# Swapping side chains on a nanobody against a bacterial acyltransferase

The target is a phospholipid/glycerol acyltransferase domain-containing protein from unclassified Candidatus Omnitrophota.

Target sequence, possibly a single domain: MLYEILKPVAVLLVKLLFRIEIKGKEKIPQKGGFILASNHLSYLDPIILGVASPQKLYFLAKKELFTNKLFASLVKRLGAIPLKREKTEVSTFKTAIKILREDKPLVIFPQGKRSYQINELKKGVGFLFKKTEVPIIVAKIRGSEKVLPPGKKFIRLGKIKIKFASLKGVKKEEEIETICSKLSHQLKSL

Starting nanobody, numbered sequentially along the chain like the target: QVQLVESGGGLVQAGGSLRLSCAASGFTSFTPNTYWYRQAPGKEREWVAAINKYGGKGEYADSVKGRFTISRDNAKNTVYLQMNSLKPEDTAVYYCYVPKYEPYWGQGTQVTVSA

Predicted starting complex, target first:
Amino acid sequence: MLYEILKPVAVLLVKLLFRIEIKGKEKIPQKGGFILASNHLSYLDPIILGVASPQKLYFLAKKELFTNKLFASLVKRLGAIPLKREKTEVSTFKTAIKILREDKPLVIFPQGKRSYQINELKKGVGFLFKKTEVPIIVAKIRGSEKVLPPGKKFIRLGKIKIKFASLKGVKKEEEIETICSKLSHQLKSL
Amino acid sequence: QVQLVESGGGLVQAGGSLRLSCAASGFTSFTPNTYWYRQAPGKEREWVAAINKYGGKGEYADSVKGRFTISRDNAKNTVYLQMNSLKPEDTAVYYCYVPKYEPYWGQGTQVTVSA
């Protein structure tokens, strides 16, 4: 599979160009579905997360991300799934639930900006958590905005740091608003 | 409160067999997907086997495929790992893992395979 070939290459390039520092990698299970909730600072963030994760991560992405053929080819190979032309909120949630129920990890960017679908999912992480019962793992990325700032085309050298942590203290009975508040708090504090 | 208790570990000679058990309590009537992991001294924890919450065919890491079999008994809320043709490289603490809302881990059971 092309992913198994490209992943080692991407790992080498990211380590050489960006001096990536990963903390909490052991929090990412090698098998089993989960929601990976991350801040989003750069178009590189899905690639950076994919390099840092021991298992293949899946991303729902807006059609617009696939207009640059070179970038689109890379992110598709790293697990980006284009949203269908029919971009209803129901269709997006159905696809997300399917991925998680297939025991695959799904990346969500809950802050919205640079999100591939988050505008419709303001409470979406909480809904997915309750519907699929998978754990939430939180990722904090730092430095990717210096390497490829929003609106820029050229990658700069720079250091990128990632920290992973399990979102703890959330249960089925909690309100979606509470789950999202705990997630937001942990994203800020990492 | 969710508890996972592993048992069945021990010392065995290479080529031997062991059967591990993971007894789960504190879950509702819905039995979760269950995974076996192992961790050798000085190494990272690695995935070994998985079984769906509904049962069925297990999934296995390449290093144990054909030698290990995962199964479940939902009446006893217990998941088993049958380990055959054991090698010294299988020496590790074996952990039961259940990801339901939170990542629940058992305390582990030691498996030691002598040459």

Nothing here is measured in a lab: the structures are computed, and each effect is judged from a model's prediction of the interface.

## Glu59Tyr and Pro99Ala

Together, Glu59Tyr and Pro99Ala score far below the starting design, our first parent. In that parent, Glu59 in CDR2 forms a salt bridge with the target's Lys31, and Pro99 in CDR3 rests against the target's Pro135. The mutant cannot be placed reliably on the target. Losing the charge pair or the rigid proline ring could each be responsible.

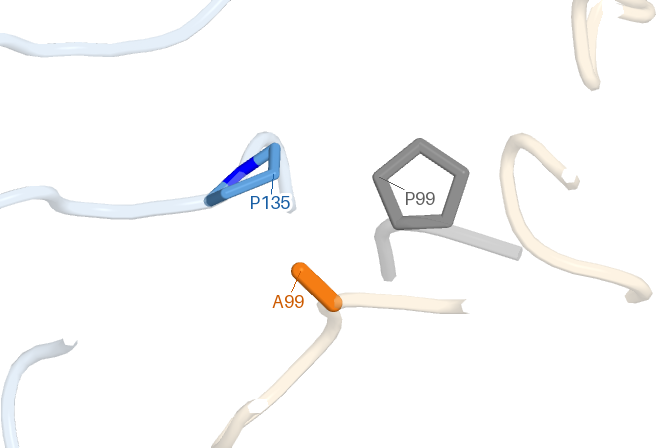
Pro99Ala beside the target's Pro135, with the old side chain in gray, the new one in orange and the target in blue. In every panel, a dashed line is a polar contact in that particular model; some don't hold up in repeat predictions, and the text doesn't count them.

## Tyr101Met

Tyr101Met is predicted to bind much more weakly. The parent's Tyr101, in CDR3, lies against the target's Phe129, Glu133 and Lys172, and makes a backbone-to-backbone hydrogen bond with Glu133. With methionine, no convincing complex emerges. Methionine can offer the same backbone atoms, so the likely loss is the broad, flat ring.

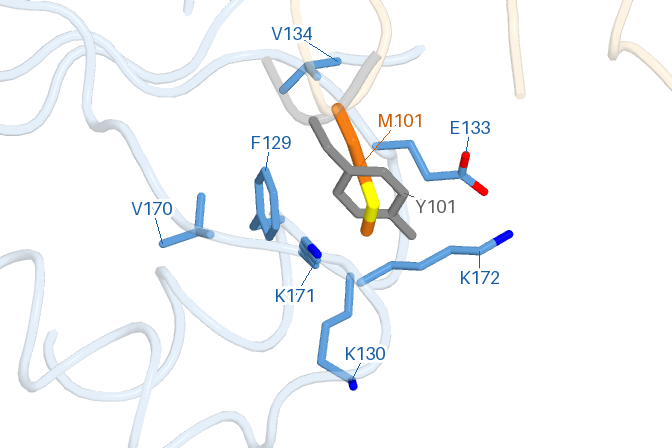
Tyr101Met with nearby target residues, including Phe129, Glu133 and Lys172.

## Tyr101Phe and Glu102Tyr

The Tyr101Phe and Glu102Tyr mutant outperforms the parent in silico. Phe101 keeps the tyrosine's contacts and backbone hydrogen bond, suggesting that the hydroxyl is dispensable. Its CDR3 neighbor stays peripheral: Glu102 grazes the target's Pro135 and Val170, while Tyr102 grazes Pro135 and Leu167. The binder's Pro103 also settles against Pro135.

An uncharged residue may suit this nonpolar patch better, though neither swap can take the credit alone. Both carry forward into the new parent.

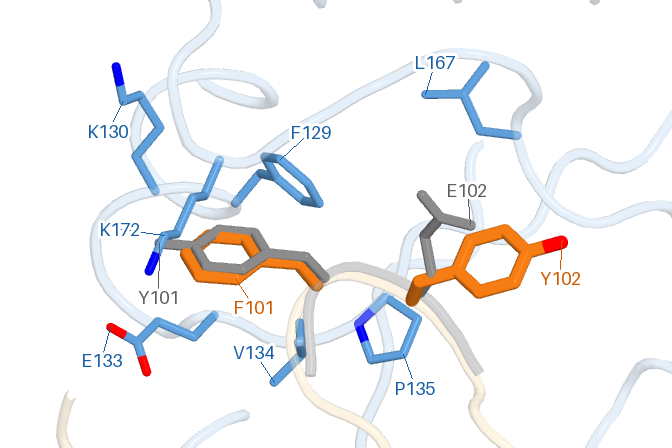
Tyr101Phe and Glu102Tyr near the target's Phe129, Glu133, Pro135, Leu167 and Lys172.

## Tyr102Asp

Tyr102Asp is expected to hurt. Aspartate loses the tyrosine's light touch on the target's Pro135 and Leu167, and the nanobody shifts. The binder's Tyr104 takes over from Pro103 against Pro135, and its Asn33 gains a hydrogen bond to the target's Asp103. A short, charged side chain seems a poor match for the nonpolar surroundings of position 102, so tyrosine stays.

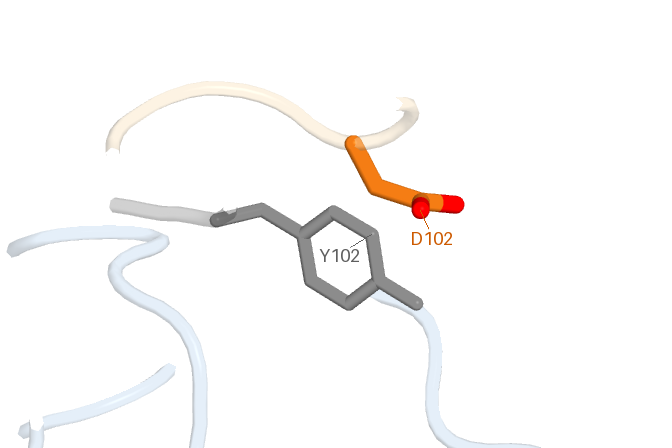
Tyr102Asp, with the old binder laid onto the new pose and no target residue close enough to draw.

## Tyr35Leu

With Tyr35Leu, the design falls far below the parent in silico. Tyr35 in CDR1 leans on the target's Lys31, Gly32 and Asp103, all in loops, and hydrogen-bonds to Asp103. The leucine mutant has no dependable binding mode. Leucine is hydrophobic but has neither the flat face nor the hydroxyl, and this partly polar site may need both.

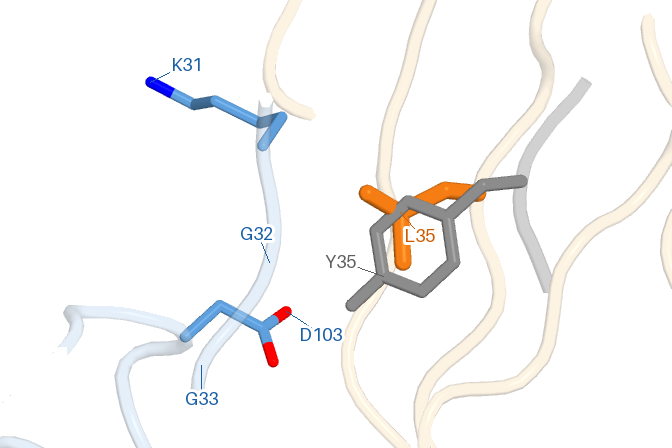
Tyr35Leu beside the target's Lys31, Gly32, Gly33 and Asp103.

## Tyr97Glu and Pro99Ile

Combining Tyr97Glu with Pro99Ile is predicted to weaken binding sharply. These CDR3 residues each meet a target proline in the parent, Tyr97 at Pro29 and Pro99 at Pro135. The mutant's placement is too uncertain to read contacts from. A charge beside a nonpolar ring could be costly, as could a branched side chain that reshapes the loop.

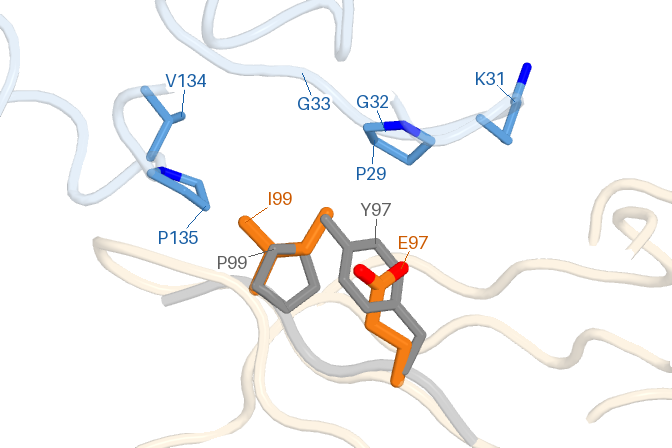
Tyr97Glu and Pro99Ile laid onto the parent's pose, near the target's Pro29 and Pro135.

## Tyr35Trp, Phe101Leu and Tyr102Ile

The triple swap Tyr35Trp, Phe101Leu and Tyr102Ile underperforms badly in silico, and yields no trustworthy complex. Tryptophan is bulkier than Tyr35 and lacks its hydroxyl for the target's Asp103. Leucine removes the ring that meets the target's Phe129, and isoleucine replaces a lightly engaged tyrosine. The first two are the natural suspects, given the earlier single swaps at those positions.

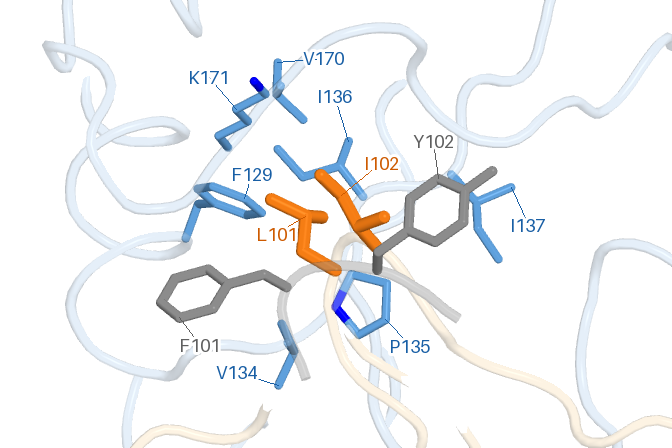
Phe101Leu and Tyr102Ile laid onto the parent's pose, near the target's Phe129, Pro135 and Val170.

## Lys100Phe and Pro103Ile

Lys100Phe with Pro103Ile scores well below the parent. In CDR3, Phe100 still touches the target's Glu133 but cannot make lysine's salt bridge. Ile103 keeps the contact with the target's Pro135 and extends to Ile137. The binder's Tyr102 also gains a hydrogen bond to the backbone of the target's Val170, and its Tyr37 closes in on the target's Gln30.

These added contacts leave the large drop unexplained. Proline at 103 may be holding the loop in a useful shape.

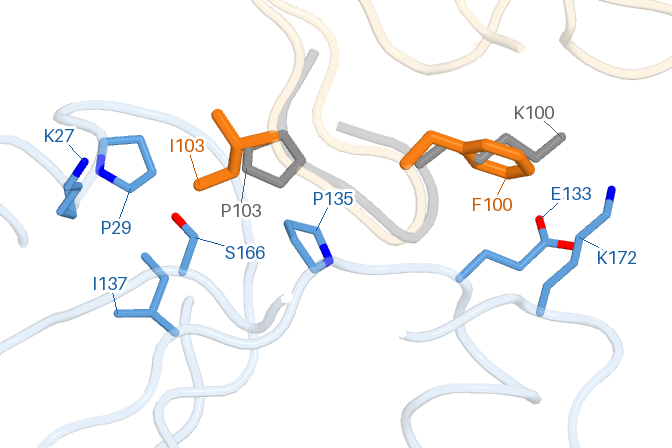
Lys100Phe and Pro103Ile with target residues including Glu133, Pro135 and Ile137.

## Tyr35Lys and Tyr97Arg

Predicted binding is far worse with Tyr35Lys and Tyr97Arg, and the model cannot settle on a placement. The parent's tyrosines cover the target loop from Pro29 to Gly32. Lysine at 35 could in principle pair with the target's Asp103, but the swaps trade flat rings for flexible positive chains close to the target's own Lys31, which may repel them.

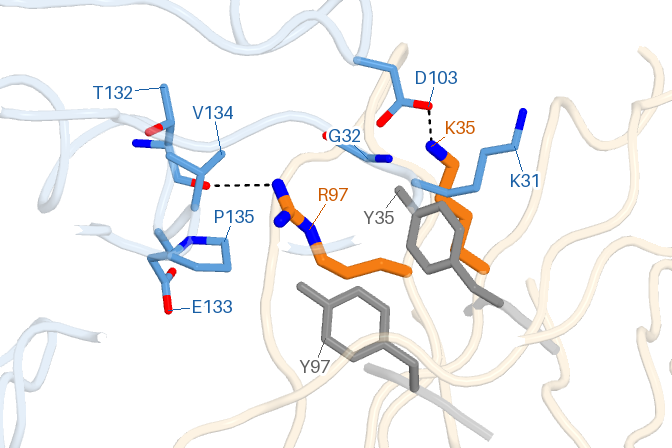
Tyr35Lys and Tyr97Arg with target residues including Lys31, Gly32, Asp103 and Pro135.

## Tyr102Leu

Tyr102Leu scores about level with the parent. The nanobody shifts, and leucine brushes the target's Phe129, Glu133, Val170 and Lys171 instead of Pro135 and Leu167. The binder loses Lys100's salt bridge to Glu133 and Arg45's backbone hydrogen bond to the target's Gln30. Its Asn33 gains a hydrogen bond to the target's Asp103, while its Glu44 comes close to the target's like-charged Glu26.

Position 102 appears to accept leucine more readily than aspartate, but the parent keeps its tyrosine.

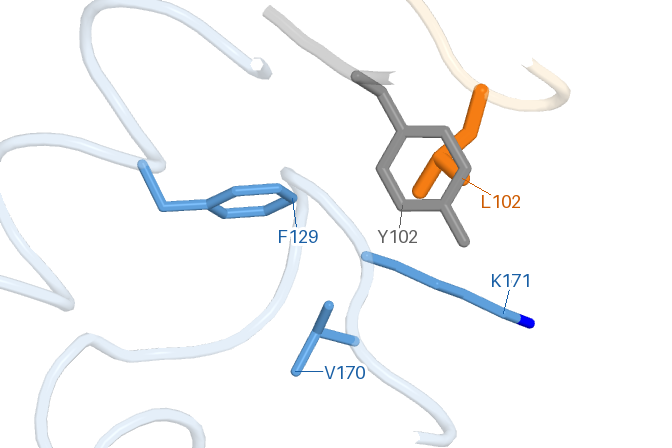
Tyr102Leu near the target's Phe129, Val170 and Lys171, with the old binder laid onto the new pose.

## Asn33Phe and Pro99Val

The pair Asn33Phe and Pro99Val is expected to hurt a great deal. Asn33 in CDR1 sits just within reach of the target's Asp103, and Pro99 meets the target's Pro135. No credible pose remains to inspect. Phenylalanine would put a bulky nonpolar ring beside an acid, and valine would change the constraints on CDR3, so either may contribute.

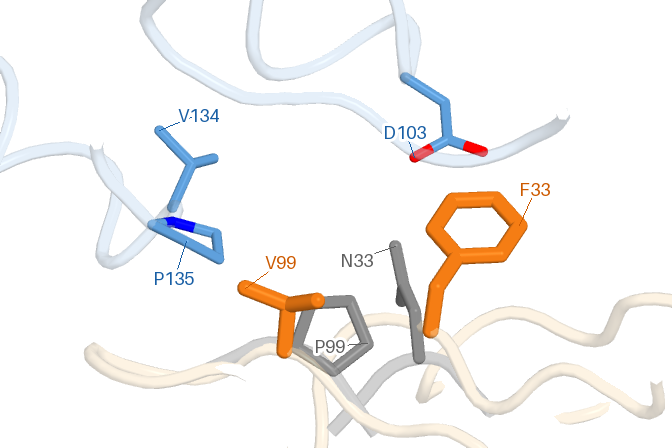
Asn33Phe and Pro99Val laid onto the parent's pose, by the target's Asp103, Val134 and Pro135.

## Lys100Tyr

Lys100Tyr is predicted to bind more tightly and becomes the parent. Tyrosine stays against the target's Glu133, giving up the salt bridge without gaining a new partner, so the contacts do not explain the improvement. Exposed salt bridges often contribute little, and a ring may cover this spot better. In hindsight, losing the lysine's charge is unlikely to account for the Lys100Phe and Pro103Ile result.

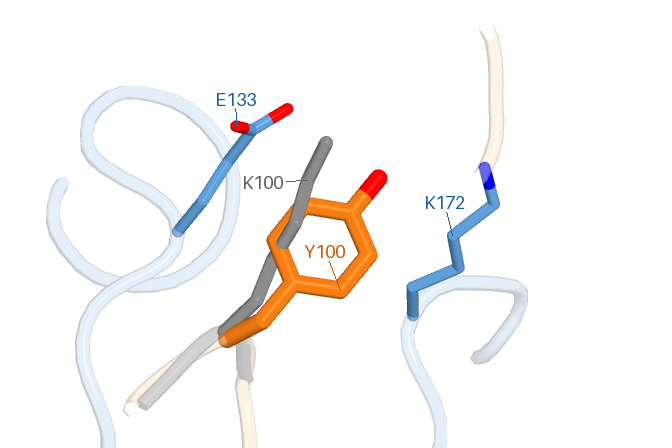
Lys100Tyr beside the target's Glu133 and Lys172.

## Pro99Leu and Pro103Glu

In silico, Pro99Leu plus Pro103Glu lands far below the new parent. Both CDR3 prolines touch the target's Pro135, and Pro103 also meets Ser166 on a target strand. Without them the complex is poorly defined. Removing both rings probably loosens the loop, and glutamate brings a charge to a largely nonpolar contact.

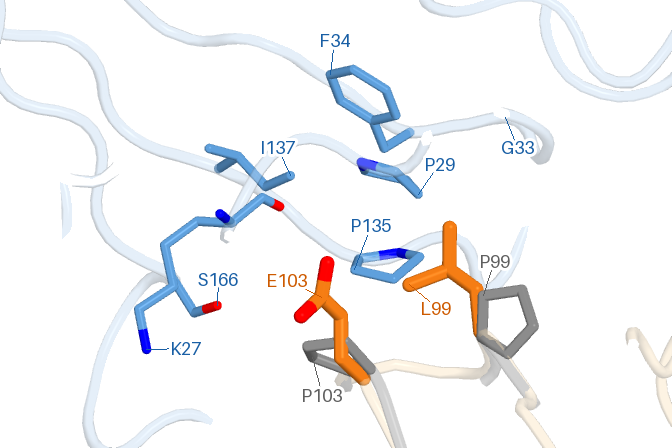
Pro99Leu and Pro103Glu laid onto the parent's pose, near the target's Pro29, Pro135 and Ser166.

## Thr28Glu, Phe30Tyr and Tyr102Asp

Thr28Glu, Phe30Tyr and Tyr102Asp together underperform by a wide margin in silico, leaving the nanobody's position unresolved. In the parent's CDR1, Thr28 only skims the target's Lys172 and Phe30 has no lasting contact. Tyr102 lightly meets the target's Pro135 and Leu167. Aspartate there was already unfavorable alone, but these slight contacts do not account for so large a fall.

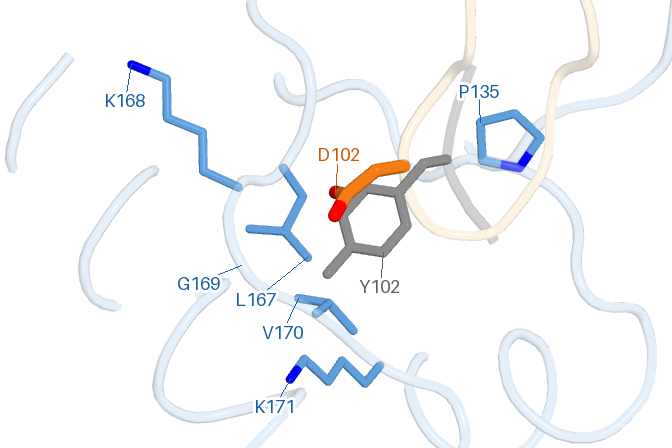
Tyr102Asp near the target's Pro135 and the stretch from Leu167 to Lys171.

## Tyr35Asn

Tyr35Asn is predicted to bind far worse, with no reliable docking. Asparagine can donate a hydrogen bond, but it is probably too short to cover the target's Lys31 and Gly32 while reaching Asp103. Taken with the leucine mutant, this suggests that neither polarity nor hydrophobicity alone can stand in for tyrosine.

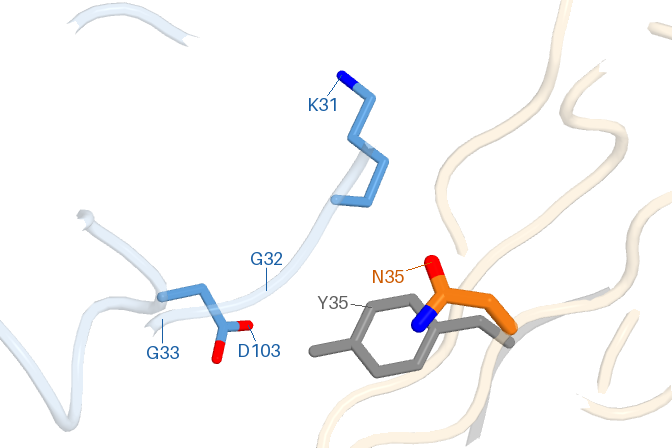
Tyr35Asn beside the target's Lys31, Gly32, Gly33 and Asp103.

## Pro99Leu

On its own, Pro99Leu scores far below the parent. Leucine keeps proline's contact with the target's Pro135 and reaches further, to Pro29 and Gly32. The binder's Asn33 gains a hydrogen bond to the target's Asp103, and its Tyr37 rests on the target's Gln30.

The contacts look richer and offer no clear cause. One possibility is crowding, since the binder's Tyr97 already occupies space beside Pro29.

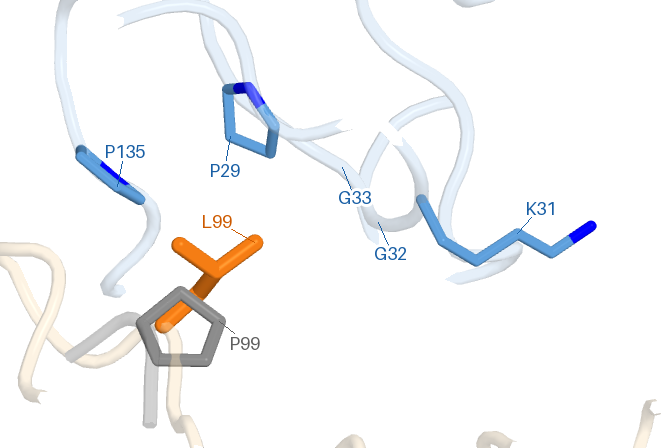
Pro99Leu among the target's Pro29, Lys31, Gly32, Gly33 and Pro135.

## Gly55Asp, Tyr97Ser and Pro99Leu

The combination of Gly55Asp, Tyr97Ser and Pro99Leu outperforms the parent in silico, and all three carry forward. Leu99 again spans the target's Pro29, Gly32 and Pro135, with the same gains at the binder's Asn33 and Tyr37. Ser97 gives up tyrosine's contact with Pro29. Position 55 in CDR2 stays off the target, although the binder's nearby Asn52 now hydrogen-bonds to the backbone of the target's Arg101.

Since leucine alone scores so poorly, one or both companion swaps must make the difference. Plausibly, serine frees room for leucine, but an indirect effect of Asp55 cannot be excluded.

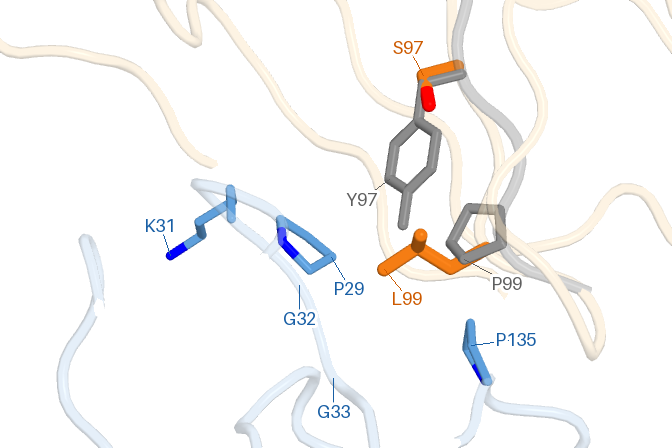
Tyr97Ser and Pro99Leu near the target's Pro29, Gly32 and Pro135.

## Tyr35Met, Phe101Glu and Pro103Leu

Tyr35Met, Phe101Glu and Pro103Leu are expected to hurt severely as a set. Met35 holds only the target's Lys31, losing Gly32 and Asp103. Glu101 leaves the site around the target's Phe129 and hydrogen-bonds through its backbone to Ser166. Leu103 drifts from the target's Pro135 to the fringes of Glu26 and Pro29.

As the nanobody shifts, its framework residues Tyr37, Arg45 and Trp47 lose contacts with the target's Gln30. Its Ser29 and Phe30 find new partners, including the target's Lys171 and Phe129, which apparently cannot compensate.

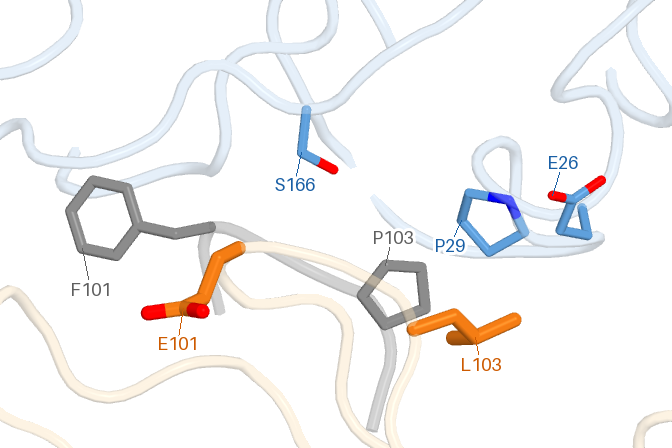
Phe101Glu and Pro103Leu near the target's Glu26, Pro29 and Ser166, with the old binder laid onto the new pose.

## The resulting design

The best design overall carries Gly55Asp, Tyr97Ser, Pro99Leu, Lys100Tyr, Tyr101Phe and Glu102Tyr. It scores far above the starting nanobody, with a confidently predicted interface.

Its sequence is: QVQLVESGGGLVQAGGSLRLSCAASGFTSFTPNTYWYRQAPGKEREWVAAINKYDGKGEYADSVKGRFTISRDNAKNTVYLQMNSLKPEDTAVYYCSVLYFYPYWGQGTQVTVSA

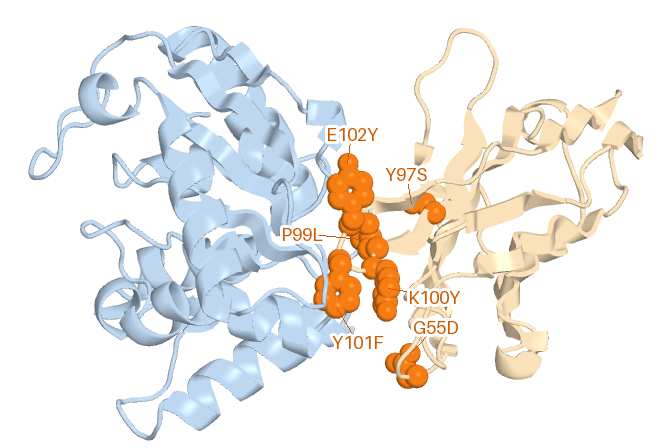
The whole final complex, with the target in pale blue, the binder in pale orange and the side chains that differ from the start as orange spheres.

## What this target wants from a binder

The predictions favor two aromatic anchors on the binder. Tyr35 covers the target's Lys31 and Gly32 and hydrogen-bonds to Asp103. A ring at 101, phenylalanine in the best design, meets the target's Phe129, Glu133 and Lys172. Every mutant that replaces Tyr35 or removes the ring at 101 scores far lower.

Polar contacts surround these anchors. The binder's Tyr37, Arg45 and Trp47 hydrogen-bond to the target's Gln30, while its Glu59 pairs with the target's Lys31 and its Lys53 with Glu133. Its Asn33 bonds to the target's Asp103, and its Asn52 and Tyr54 engage Arg101. None of these is tested alone, so their individual worth is uncertain.

In CDR3, the predictions prefer tyrosine to lysine at 100, even beside an acid. They favor an uncharged tyrosine or leucine at 102 over aspartate. Proline at 103, against the target's Pro135, looks worth keeping, although it is only ever swapped in combination.

Position 99 suits a nonpolar residue matched to its neighbors: proline alongside Tyr97, or leucine in the company of Ser97 and Asp55. Avoid judging such a swap by its added contacts, because the same leucine touches the same target residues in designs with opposite predicted outcomes.